DNA phosphorothioation-associated protein 4, from Gammaproteobacteria, poses a problem of mixed chemistry. Its largely helical binding site exposes aliphatic and aromatic side chains among charged residues and polar loops. A binder must cover the nonpolar surface without depriving the neighbouring polar groups of water or of hydrogen-bonding partners.

The target sequence, which may represent a single domain, is: MGSLDGKRVRRPVEYDDLLNSLVREEKIFSTLKNALVFAASVGYKKQIKLEFKESSEPIKLPVFDRDQDIPFMYALALAETDDIKMMREDQFDQVIQIFEEYAHGGLSFIKSVYDPASSVQSLEQLVSEYNNSSDEVSDIFNELFG

The starting design is a helical minibinder of 74 residues: FSVRKLIKEFDEAVDKGDDEKMKEVFERFKEEVKKEVGEENIPKGISLKNVFFNPKIALFSEDAVSYTFYNAIK

A model of the two together, with the target as the first chain:
Amino acid sequence: MGSLDGKRVRRPVEYDDLLNSLVREEKIFSTLKNALVFAASVGYKKQIKLEFKESSEPIKLPVFDRDQDIPFMYALALAETDDIKMMREDQFDQVIQIFEEYAHGGLSFIKSVYDPASSVQSLEQLVSEYNNSSDEVSDIFNELFG
Amino acid sequence: FSVRKLIKEFDEAVDKGDDEKMKEVFERFKEEVKKEVGEENIPKGISLKNVFFNPKIALFSEDAVSYTFYNAIK
Repeated sequence: MGSLDGKRVRRPVEYDDLLNSLVREEKIFSTLKNALVFAASVGYKKQIKLEFKESSEPIKLPVFDRDQDIPFMYALALAETDDIKMMREDQFDQVIQIFEEYAHGGLSFIKSVYDPASSVQSLEQLVSEYNNSSDEVSDIFNELFG
Repeated sequence: FSVRKLIKEFDEAVDKGDDEKMKEVFERFKEEVKKEVGEENIPKGISLKNVFFNPKIALFSEDAVSYTFYNAIK
């Protein structure tokens, strides 16, 4: 990761209150990074990708250097662009930007369904649309290549 | 070459239980990265395995939203 140490991940200031509710007040997510990764997955599945101009305190990229979150950013960029060249180090600013914009789109959708009075339940309702089978693919890969 | 098509081939191989096809598809992904990118141009420490088989994204599972939620909460 050393070659990427100076990189940062922005977040839209418009959603600071939502993120504070999700992470600090209701403690649904243990970290801001986890909330943003969830938001990016929502944005991608809903196909909502939003630019933003105003950002709050950025997150240093090494914060994402666990839980396979850097590989997630690459996988998202490949899915978005269908371009293997996104794997190049000189393209990583665009990889980050794609993540930031899908996280922004996801936050906009989460805001529309999130109810802090029923915090976890409102998000579980959103999540209930989706199958939880991704552990099986990871297990298959580890069995075959591990 | 299409990353999306390659992932679709992998998903079909998973559905059929075709272990040799799964391995072949991942080798083709690695060969394409080597060919079009060059290993020297990828940030150090990035696992192609973890990019290709990322459990948090729709490339391999409709479950990315569920996965990122349940693995991230309390």

All structures and outcomes described here are computed, and none rests on a binding measurement. Each mutant is built on and compared with the template, meaning the best design so far. Replaced residues always belong to the binder, and the partners they touch to the target.

## Mutant 1: R4E + E32G

Binder Arg4, in helix 1, hydrogen-bonds to the backbone of target Ala79 and Glu80 and lies against Asp82. Glu32, in helix 2, rests on target Ile84.

The R4E + E32G mutant should, by prediction, bind about as well as the template, which is retained. Glu4 keeps only a backbone hydrogen bond to Asp82 and brings a like charge near it, while Gly32 has no steady partner. The lost contacts apparently contribute little.

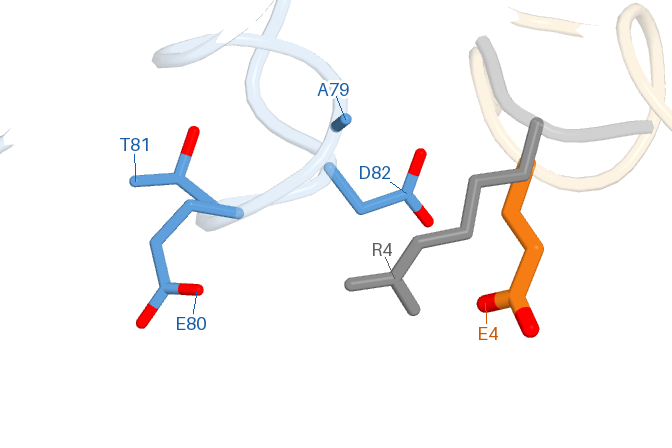
R4E beside target Ala79, Glu80 and Asp82, with the old side chain in gray, the new one in orange and target residues in blue. Here and below, any dashes link polar atoms that lie close in one sampled model; some don't hold up in repeat predictions, and the text doesn't count them.

## Mutant 2: S2A + M22V

Ser2, near the binder's N-terminus, hydrogen-bonds to target Asp82, and Met22, in helix 2, contacts Leu144.

Following S2A + M22V, predicted binding is essentially unaltered, and the template stands. Ala2 only grazes Asp82, but Val22 still reaches Leu144. The serine's bond may be worth little because water can take its place.

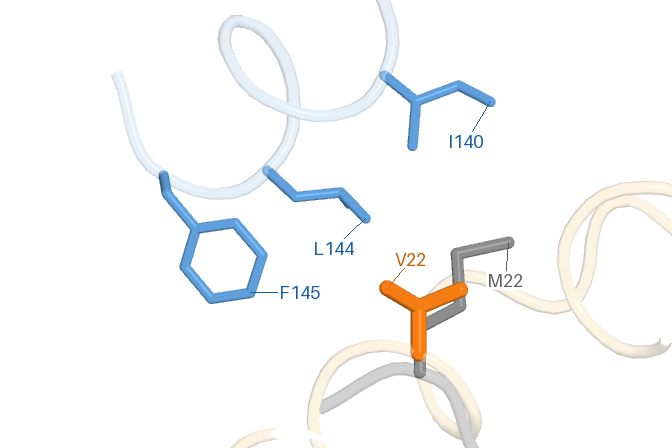
M22V near target Ile140, Leu144 and Phe145.

## Mutant 3: R4I + S66A

Arg4 again starts from its contacts with target Ala79, Glu80 and Asp82. Ser66, in helix 4, lies against target Asn132.

The modelled interface after R4I + S66A is plausibly more stable, and this mutant becomes the template. Ile4 packs against Ala79 and Asp82 and keeps the backbone bond to the latter, while Ala66 brushes Val127, Tyr130 and Asn131. Compact nonpolar packing may help at position 4, and alanine may steady helix 4, but the two effects cannot be separated.

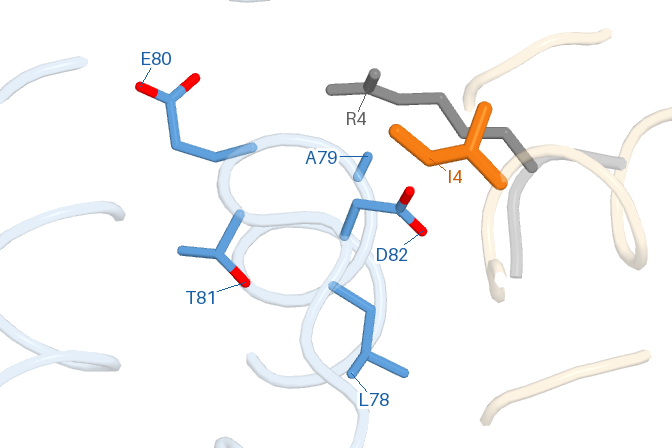
R4I against the target segment from Leu78 to Asp82.

## Mutant 4: N54Y + D63S

Asn54, in helix 3, makes only glancing contact with target Asp67 and Gln68. Asp63, in helix 4, lies against Asn132 and Ser134 and hydrogen-bonds to the Ser134 backbone.

The N54Y + D63S mutant is expected to bind much as the template does and is set aside. Tyr54 leans on Gln68, and Ser63 retains only Asn132. Either both changes are minor or a gain offsets a loss.

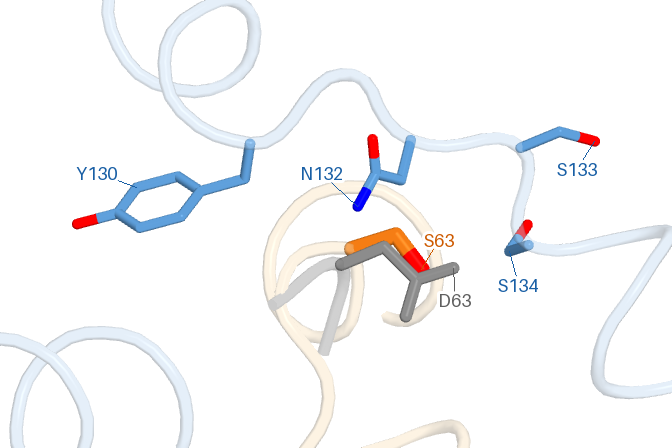
D63S beside target Tyr130, Asn132, Ser133 and Ser134.

## Mutant 5: I57L

Ile57, in helix 3, touches the ring of target Phe72.

Following I57L, computed binding is about the same, so isoleucine stays. Leu57 finds no lasting partner, which suggests that contact from this position is dispensable.

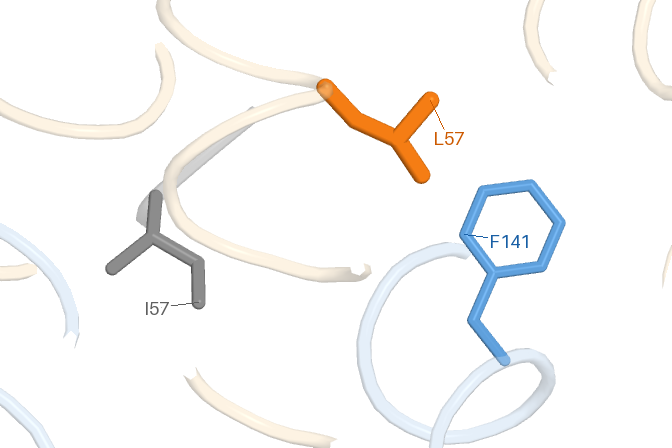
I57L near target Phe141, with the old binder superimposed on the new pose.

## Mutant 6: N54Y + P55L

Asn54 skims target Asp67 and Gln68, while its helix 3 neighbour Pro55 rests on Phe141.

After N54Y + P55L, the interface is predicted to be more stable, and both replacements enter the template. Tyr54 hydrogen-bonds to Gln68 and covers Pro71 and Phe72, while Leu55 meets Ala75, Leu78 and Ala79. Binder Phe10 and Phe52 also gain contact with target Phe145 and Phe141, respectively.

Leucine suits this nonpolar patch and restores the backbone NH that proline lacks. Since N54Y brings no gain alongside D63S, Leu55 may be the larger contributor, although it is not tested alone.

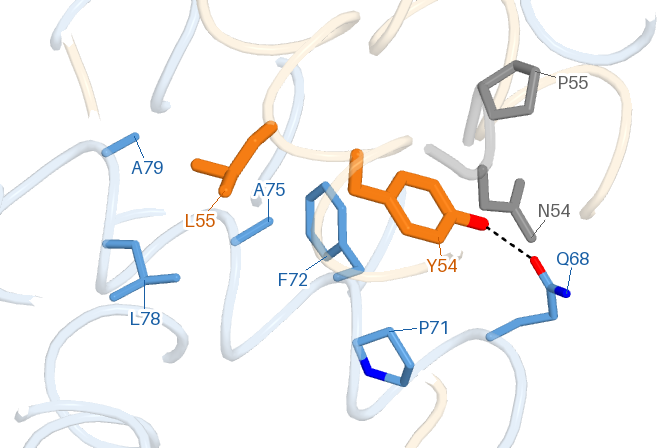
N54Y + P55L against target Gln68, Pro71, Phe72, Ala75, Leu78 and Ala79, with the old binder superimposed on the new pose.

## Mutant 7: A58L

Ala58, about a turn further along helix 3, scarcely reaches target Tyr44.

The A58L mutant is predicted to bind more avidly than the template and succeeds it. Leu58 packs among target Tyr44, Phe72, Ala75 and Leu76, and binder Thr68 gains contact with Phe72. The likely explanation is that leucine fills a hydrophobic recess that a methyl group leaves mostly empty.

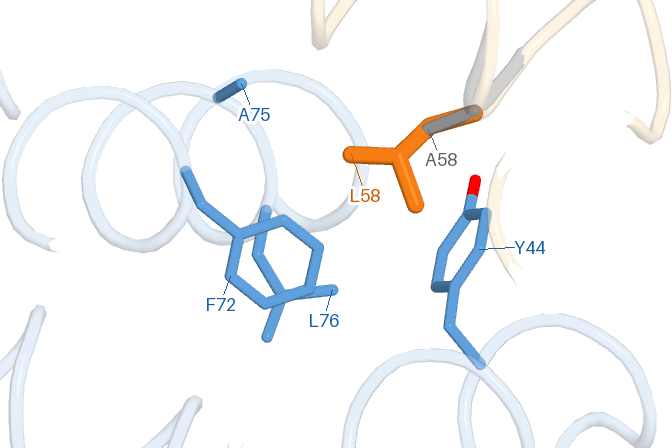
A58L among target Tyr44, Phe72, Ala75 and Leu76.

## Mutant 8: D19Y + F26Y

In helix 2, Asp19 contacts target Leu144 and Phe26 contacts Phe145.

Following D19Y + F26Y, modelled binding is little changed, and neither replacement is kept. Tyr19 merely brushes Ile140, Glu143 and Leu144, while Tyr26 preserves the Phe145 contact. An added ring probably offers little unless it is buried.

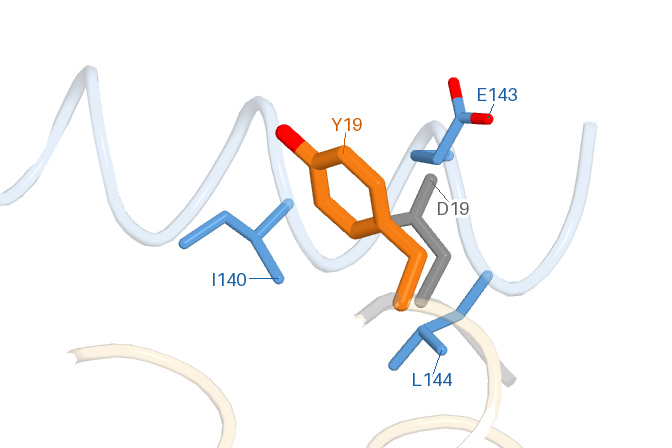
D19Y near target Ile140, Glu143 and Leu144.

## Mutant 9: F26Y + D63S

Phe26 lies on target Phe145. Asp63 now contacts Asn131, Ser133 and Ser134, hydrogen-bonding to both serines.

The computed interface after F26Y + D63S is plausibly as stable as before, leaving the template in place. Tyr26 stays on Phe145, and Ser63 touches Asn131 and Ser134 without the hydrogen bonds. These may barely repay the cost of desolvating a carboxylate.

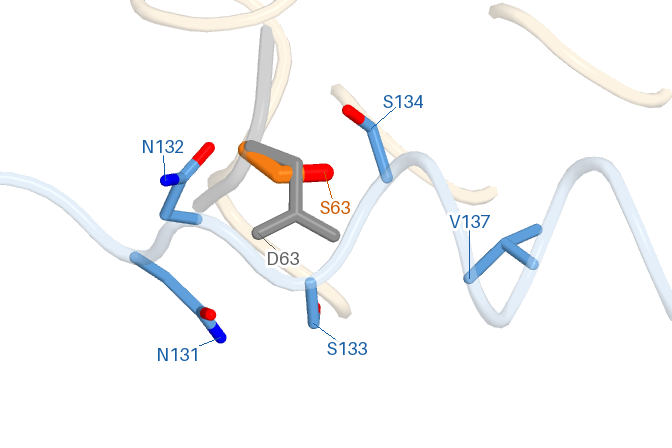
D63S beside target Asn131 to Ser134 and Val137.

## Mutant 10: K23Q + Y70W

Lys23, in helix 2, lies against target Phe145, and Tyr70, in helix 4, against Val127.

The K23Q + Y70W mutant should match the template in predicted affinity and is not adopted. Gln23 touches Leu144 and Phe145, whereas Trp70 exchanges Val127 for Glu124. The larger ring seems to relocate a contact without improving on it.

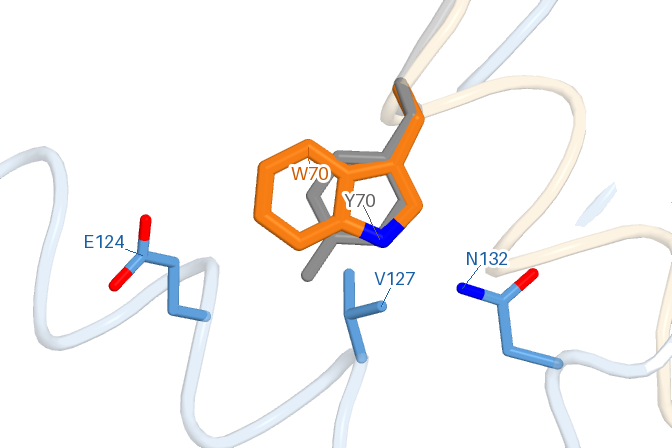
Y70W near target Glu124, Val127 and Asn132.

## Mutant 11: F29Q + L58M

Binder Phe29, in helix 2, contacts target Ile84. Leu58 sits among Tyr44, Phe72, Ala75 and Leu76.

Following F29Q + L58M, binding is predicted to be largely unaltered, and the template is retained. Gln29 has no steady partner, but Met58 keeps all of leucine's. The recess apparently accepts another sizeable nonpolar chain, and Ile84 remains covered by other binder residues.

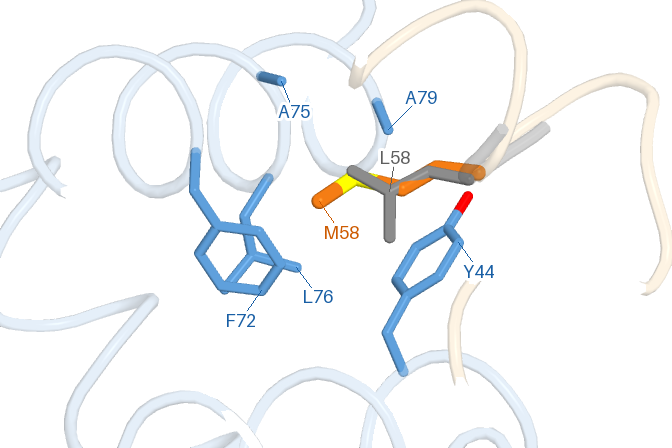
L58M among target Tyr44, Phe72, Ala75, Leu76 and Ala79.

## Mutant 12: E36D + L58I

Glu36, in helix 2, touches target Ile84, forms a salt bridge with Lys85 and makes a backbone hydrogen bond to Arg88. Leu58 occupies the recess beside Tyr44.

The interface after E36D + L58I is modelled as roughly equal in stability, so the template persists. The shorter Asp36 loses only the salt bridge, and Ile58 keeps Tyr44, Phe72 and Ala75 but misses Leu76. Neither the ion pair nor an exact leucine shape appears necessary.

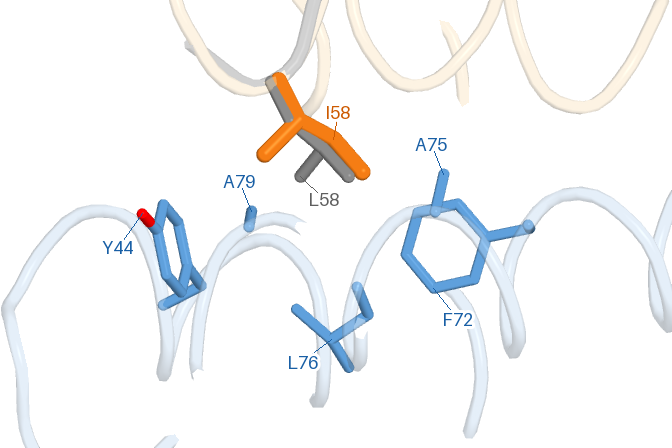
L58I among target Tyr44, Phe72, Ala75, Leu76 and Ala79.

## Mutant 13: L48Y

Leu48, early in helix 3, rests on target Met87.

The L48Y mutant is expected to bind about as avidly as the template, and leucine is kept. Tyr48 also rests on Met87, while binder Val51 loses contact with it. The ring may simply take over surface that was already covered.

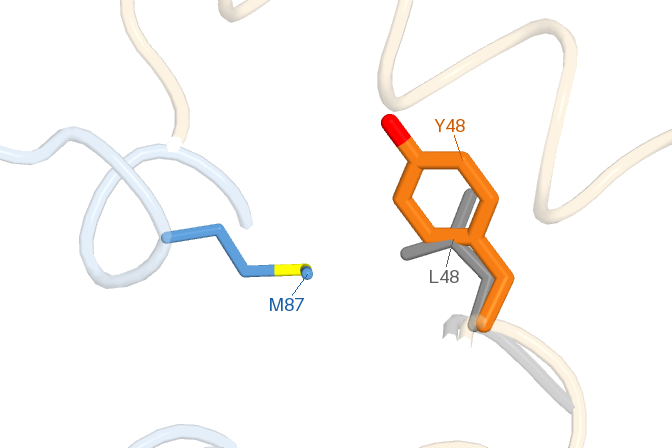
L48Y beside target Met87.

## Mutant 14: V37A + K49V

Binder Val37, in helix 2, contacts target Ile84, Met87 and Arg88. Lys49, in helix 3, lies along Phe145.

Following V37A + K49V, predicted binding hardly shifts, and the template remains. Ala37 makes only a backbone hydrogen bond to Arg88, while Val49 meets both Phe141 and Phe145. Packing gained at one position may balance that lost at the other.

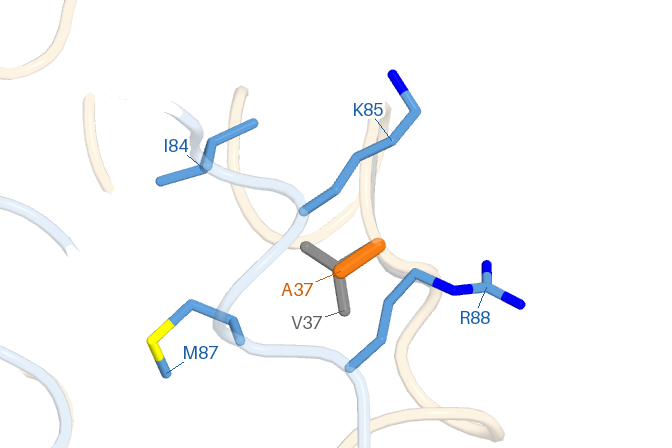
V37A near target Ile84, Lys85, Met87 and Arg88.

## Mutant 15: Y54F + S61G

Tyr54 hydrogen-bonds to target Gln68 and packs against it, Pro71 and Phe72. Ser61, at the end of helix 3, grazes Asn131 and Val137.

The predicted interface after Y54F + S61G is about as stable as before, and the mutant is set aside. Phe54 preserves the packing without the hydrogen bond, and Gly61 just brushes Lys45. Whatever position 54 contributes probably comes from its ring more than its hydroxyl.

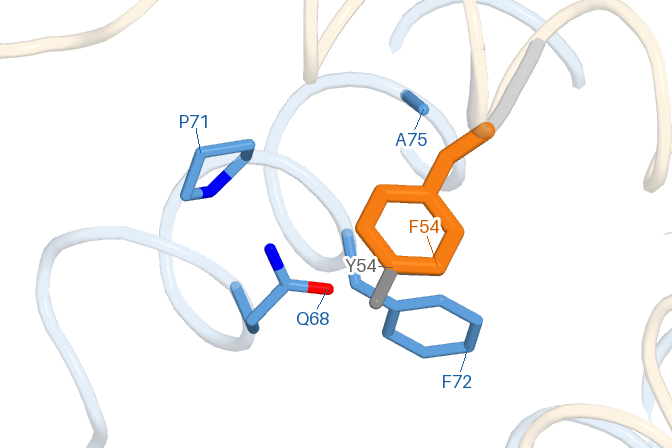
Y54F against target Gln68, Pro71, Phe72 and Ala75.

## Mutant 16: D63S

Asp63, here replaced alone, contacts target Asn131 and hydrogen-bonds to Ser133 and Ser134.

The D63S mutant is computed to bind much like the template, which keeps its aspartate. Ser63 touches Asn131 and Ser134 but forms none of those bonds. This isolated replacement is the clearest indication that they add little net stability.

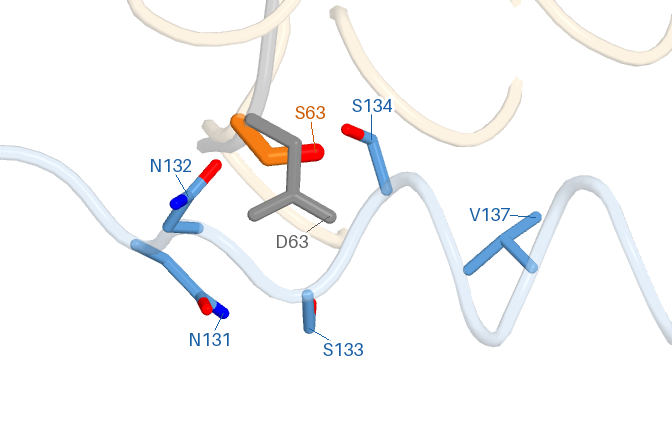
D63S next to target Asn131, Asn132, Ser133, Ser134 and Val137.

## Mutant 17: K44E + A72I

Lys44, in the loop before helix 3, barely reaches target Arg66. Ala72, in helix 4, contacts target Phe29 and Asn34.

Following K44E + A72I, modelled binding is nearly unchanged, and neither replacement is carried forward. Glu44 makes a backbone hydrogen bond to Arg66, and Ile72 adds target Val37 and Phe38 to alanine's partners. The contacts do not explain why this extra packing yields no gain.

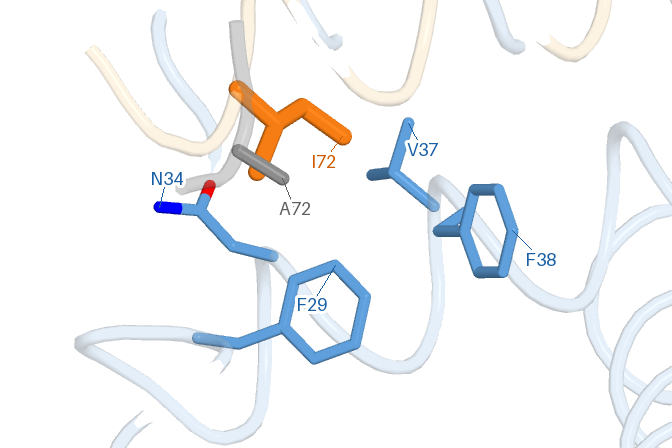
A72I among target Phe29, Asn34, Val37 and Phe38.

## Mutant 18: N41H + Y67R

Asn41, in the loop after helix 2, shares a backbone hydrogen bond with target Glu89. Tyr67, in helix 4, lies on Ser134.

The interface after N41H + Y67R is plausibly as stable as before in the model, and the template holds. His41 keeps the backbone bond and adds contact with Arg88. Arg67 hydrogen-bonds to Ser134 and forms a salt bridge with Asp135, interactions that competition with water may largely cancel.

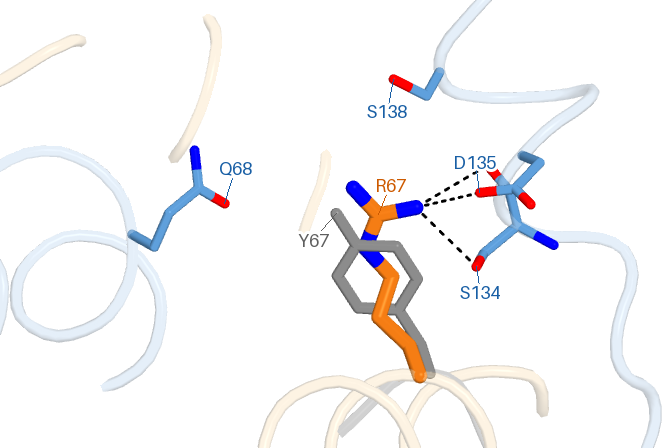
Y67R near target Gln68, Ser134, Asp135 and Ser138.

## Mutant 19: E62S + Y67K

Glu62, in the loop before helix 4, forms a salt bridge with target Lys45, and Tyr67 contacts Ser134.

The E62S + Y67K mutant is predicted to bind about as well as the template and does not displace it. Ser62 touches Lys45 and Tyr130 and hydrogen-bonds to the Asn131 backbone, while Lys67 stays on Ser134. Different polar arrangements seem nearly interchangeable here.

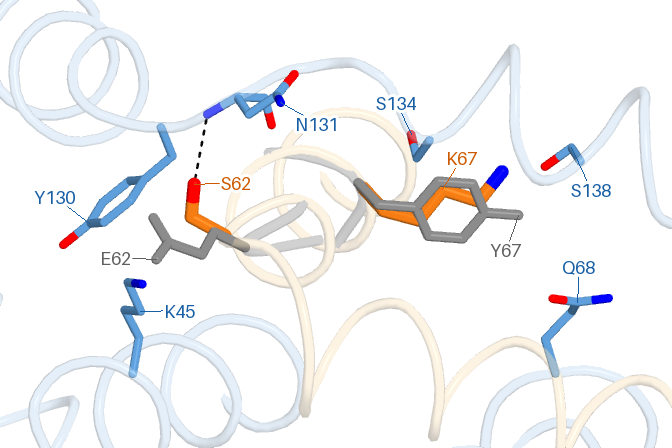
E62S + Y67K near target Lys45, Gln68, Tyr130, Asn131, Ser134 and Ser138.

## What the target asks of a binder

The best design is mutant 7, which carries R4I + N54Y + P55L + A58L + S66A. Its interface is modelled with confidence, and it is predicted to bind far better than the starting design.

Its sequence is: FSVIKLIKEFDEAVDKGDDEKMKEVFERFKEEVKKEVGEENIPKGISLKNVFFYLKILLFSEDAVAYTFYNAIK

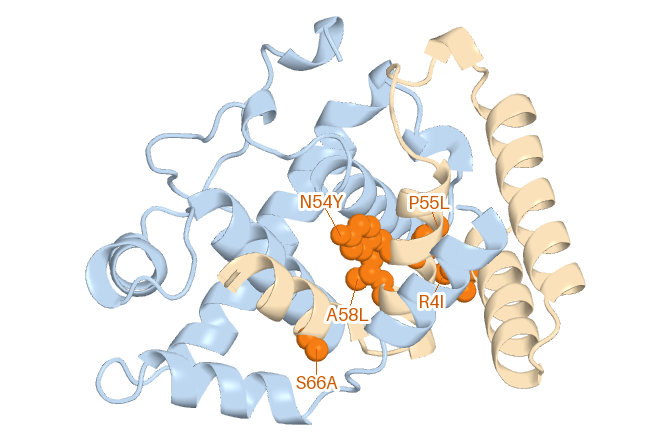
The final complex, with the target in pale blue, the binder in pale orange and the side chains that differ from the start as orange spheres.

The predictions chiefly favor nonpolar packing by binder helix 3. Position 58, the only one whose benefit is isolated, calls for leucine, or apparently methionine or isoleucine, against target Tyr44, Phe72 and Ala75. An aromatic ring at 54 over target Pro71 and Phe72 is favored together with leucine at 55 against Ala75, Leu78 and Ala79. Isoleucine at 4 and alanine at 66 are likewise favored as a pair.

Other contacts persist but are never varied, so their importance is inferred from structure alone. Binder Val51 covers target Pro71 and Tyr74, and binder Phe52 and Phe53 meet target Phe141. In helix 4, binder Val65 and Phe69 pack against target Phe38, while binder Thr68 hydrogen-bonds to target Ser41.

No mutant is predicted to be clearly worse than its template, so what to avoid is mostly missed opportunity. The predictions argue against leaving position 58 as small as alanine or keeping the Asn54 and Pro55 pair. They show no advantage in larger rings at binder positions 19, 48 or 70, and little reason to rely on peripheral salt bridges and hydrogen bonds from positions 36, 62, 63 or 67. They favor filling the target's nonpolar surface between Tyr44 and Ala79 first.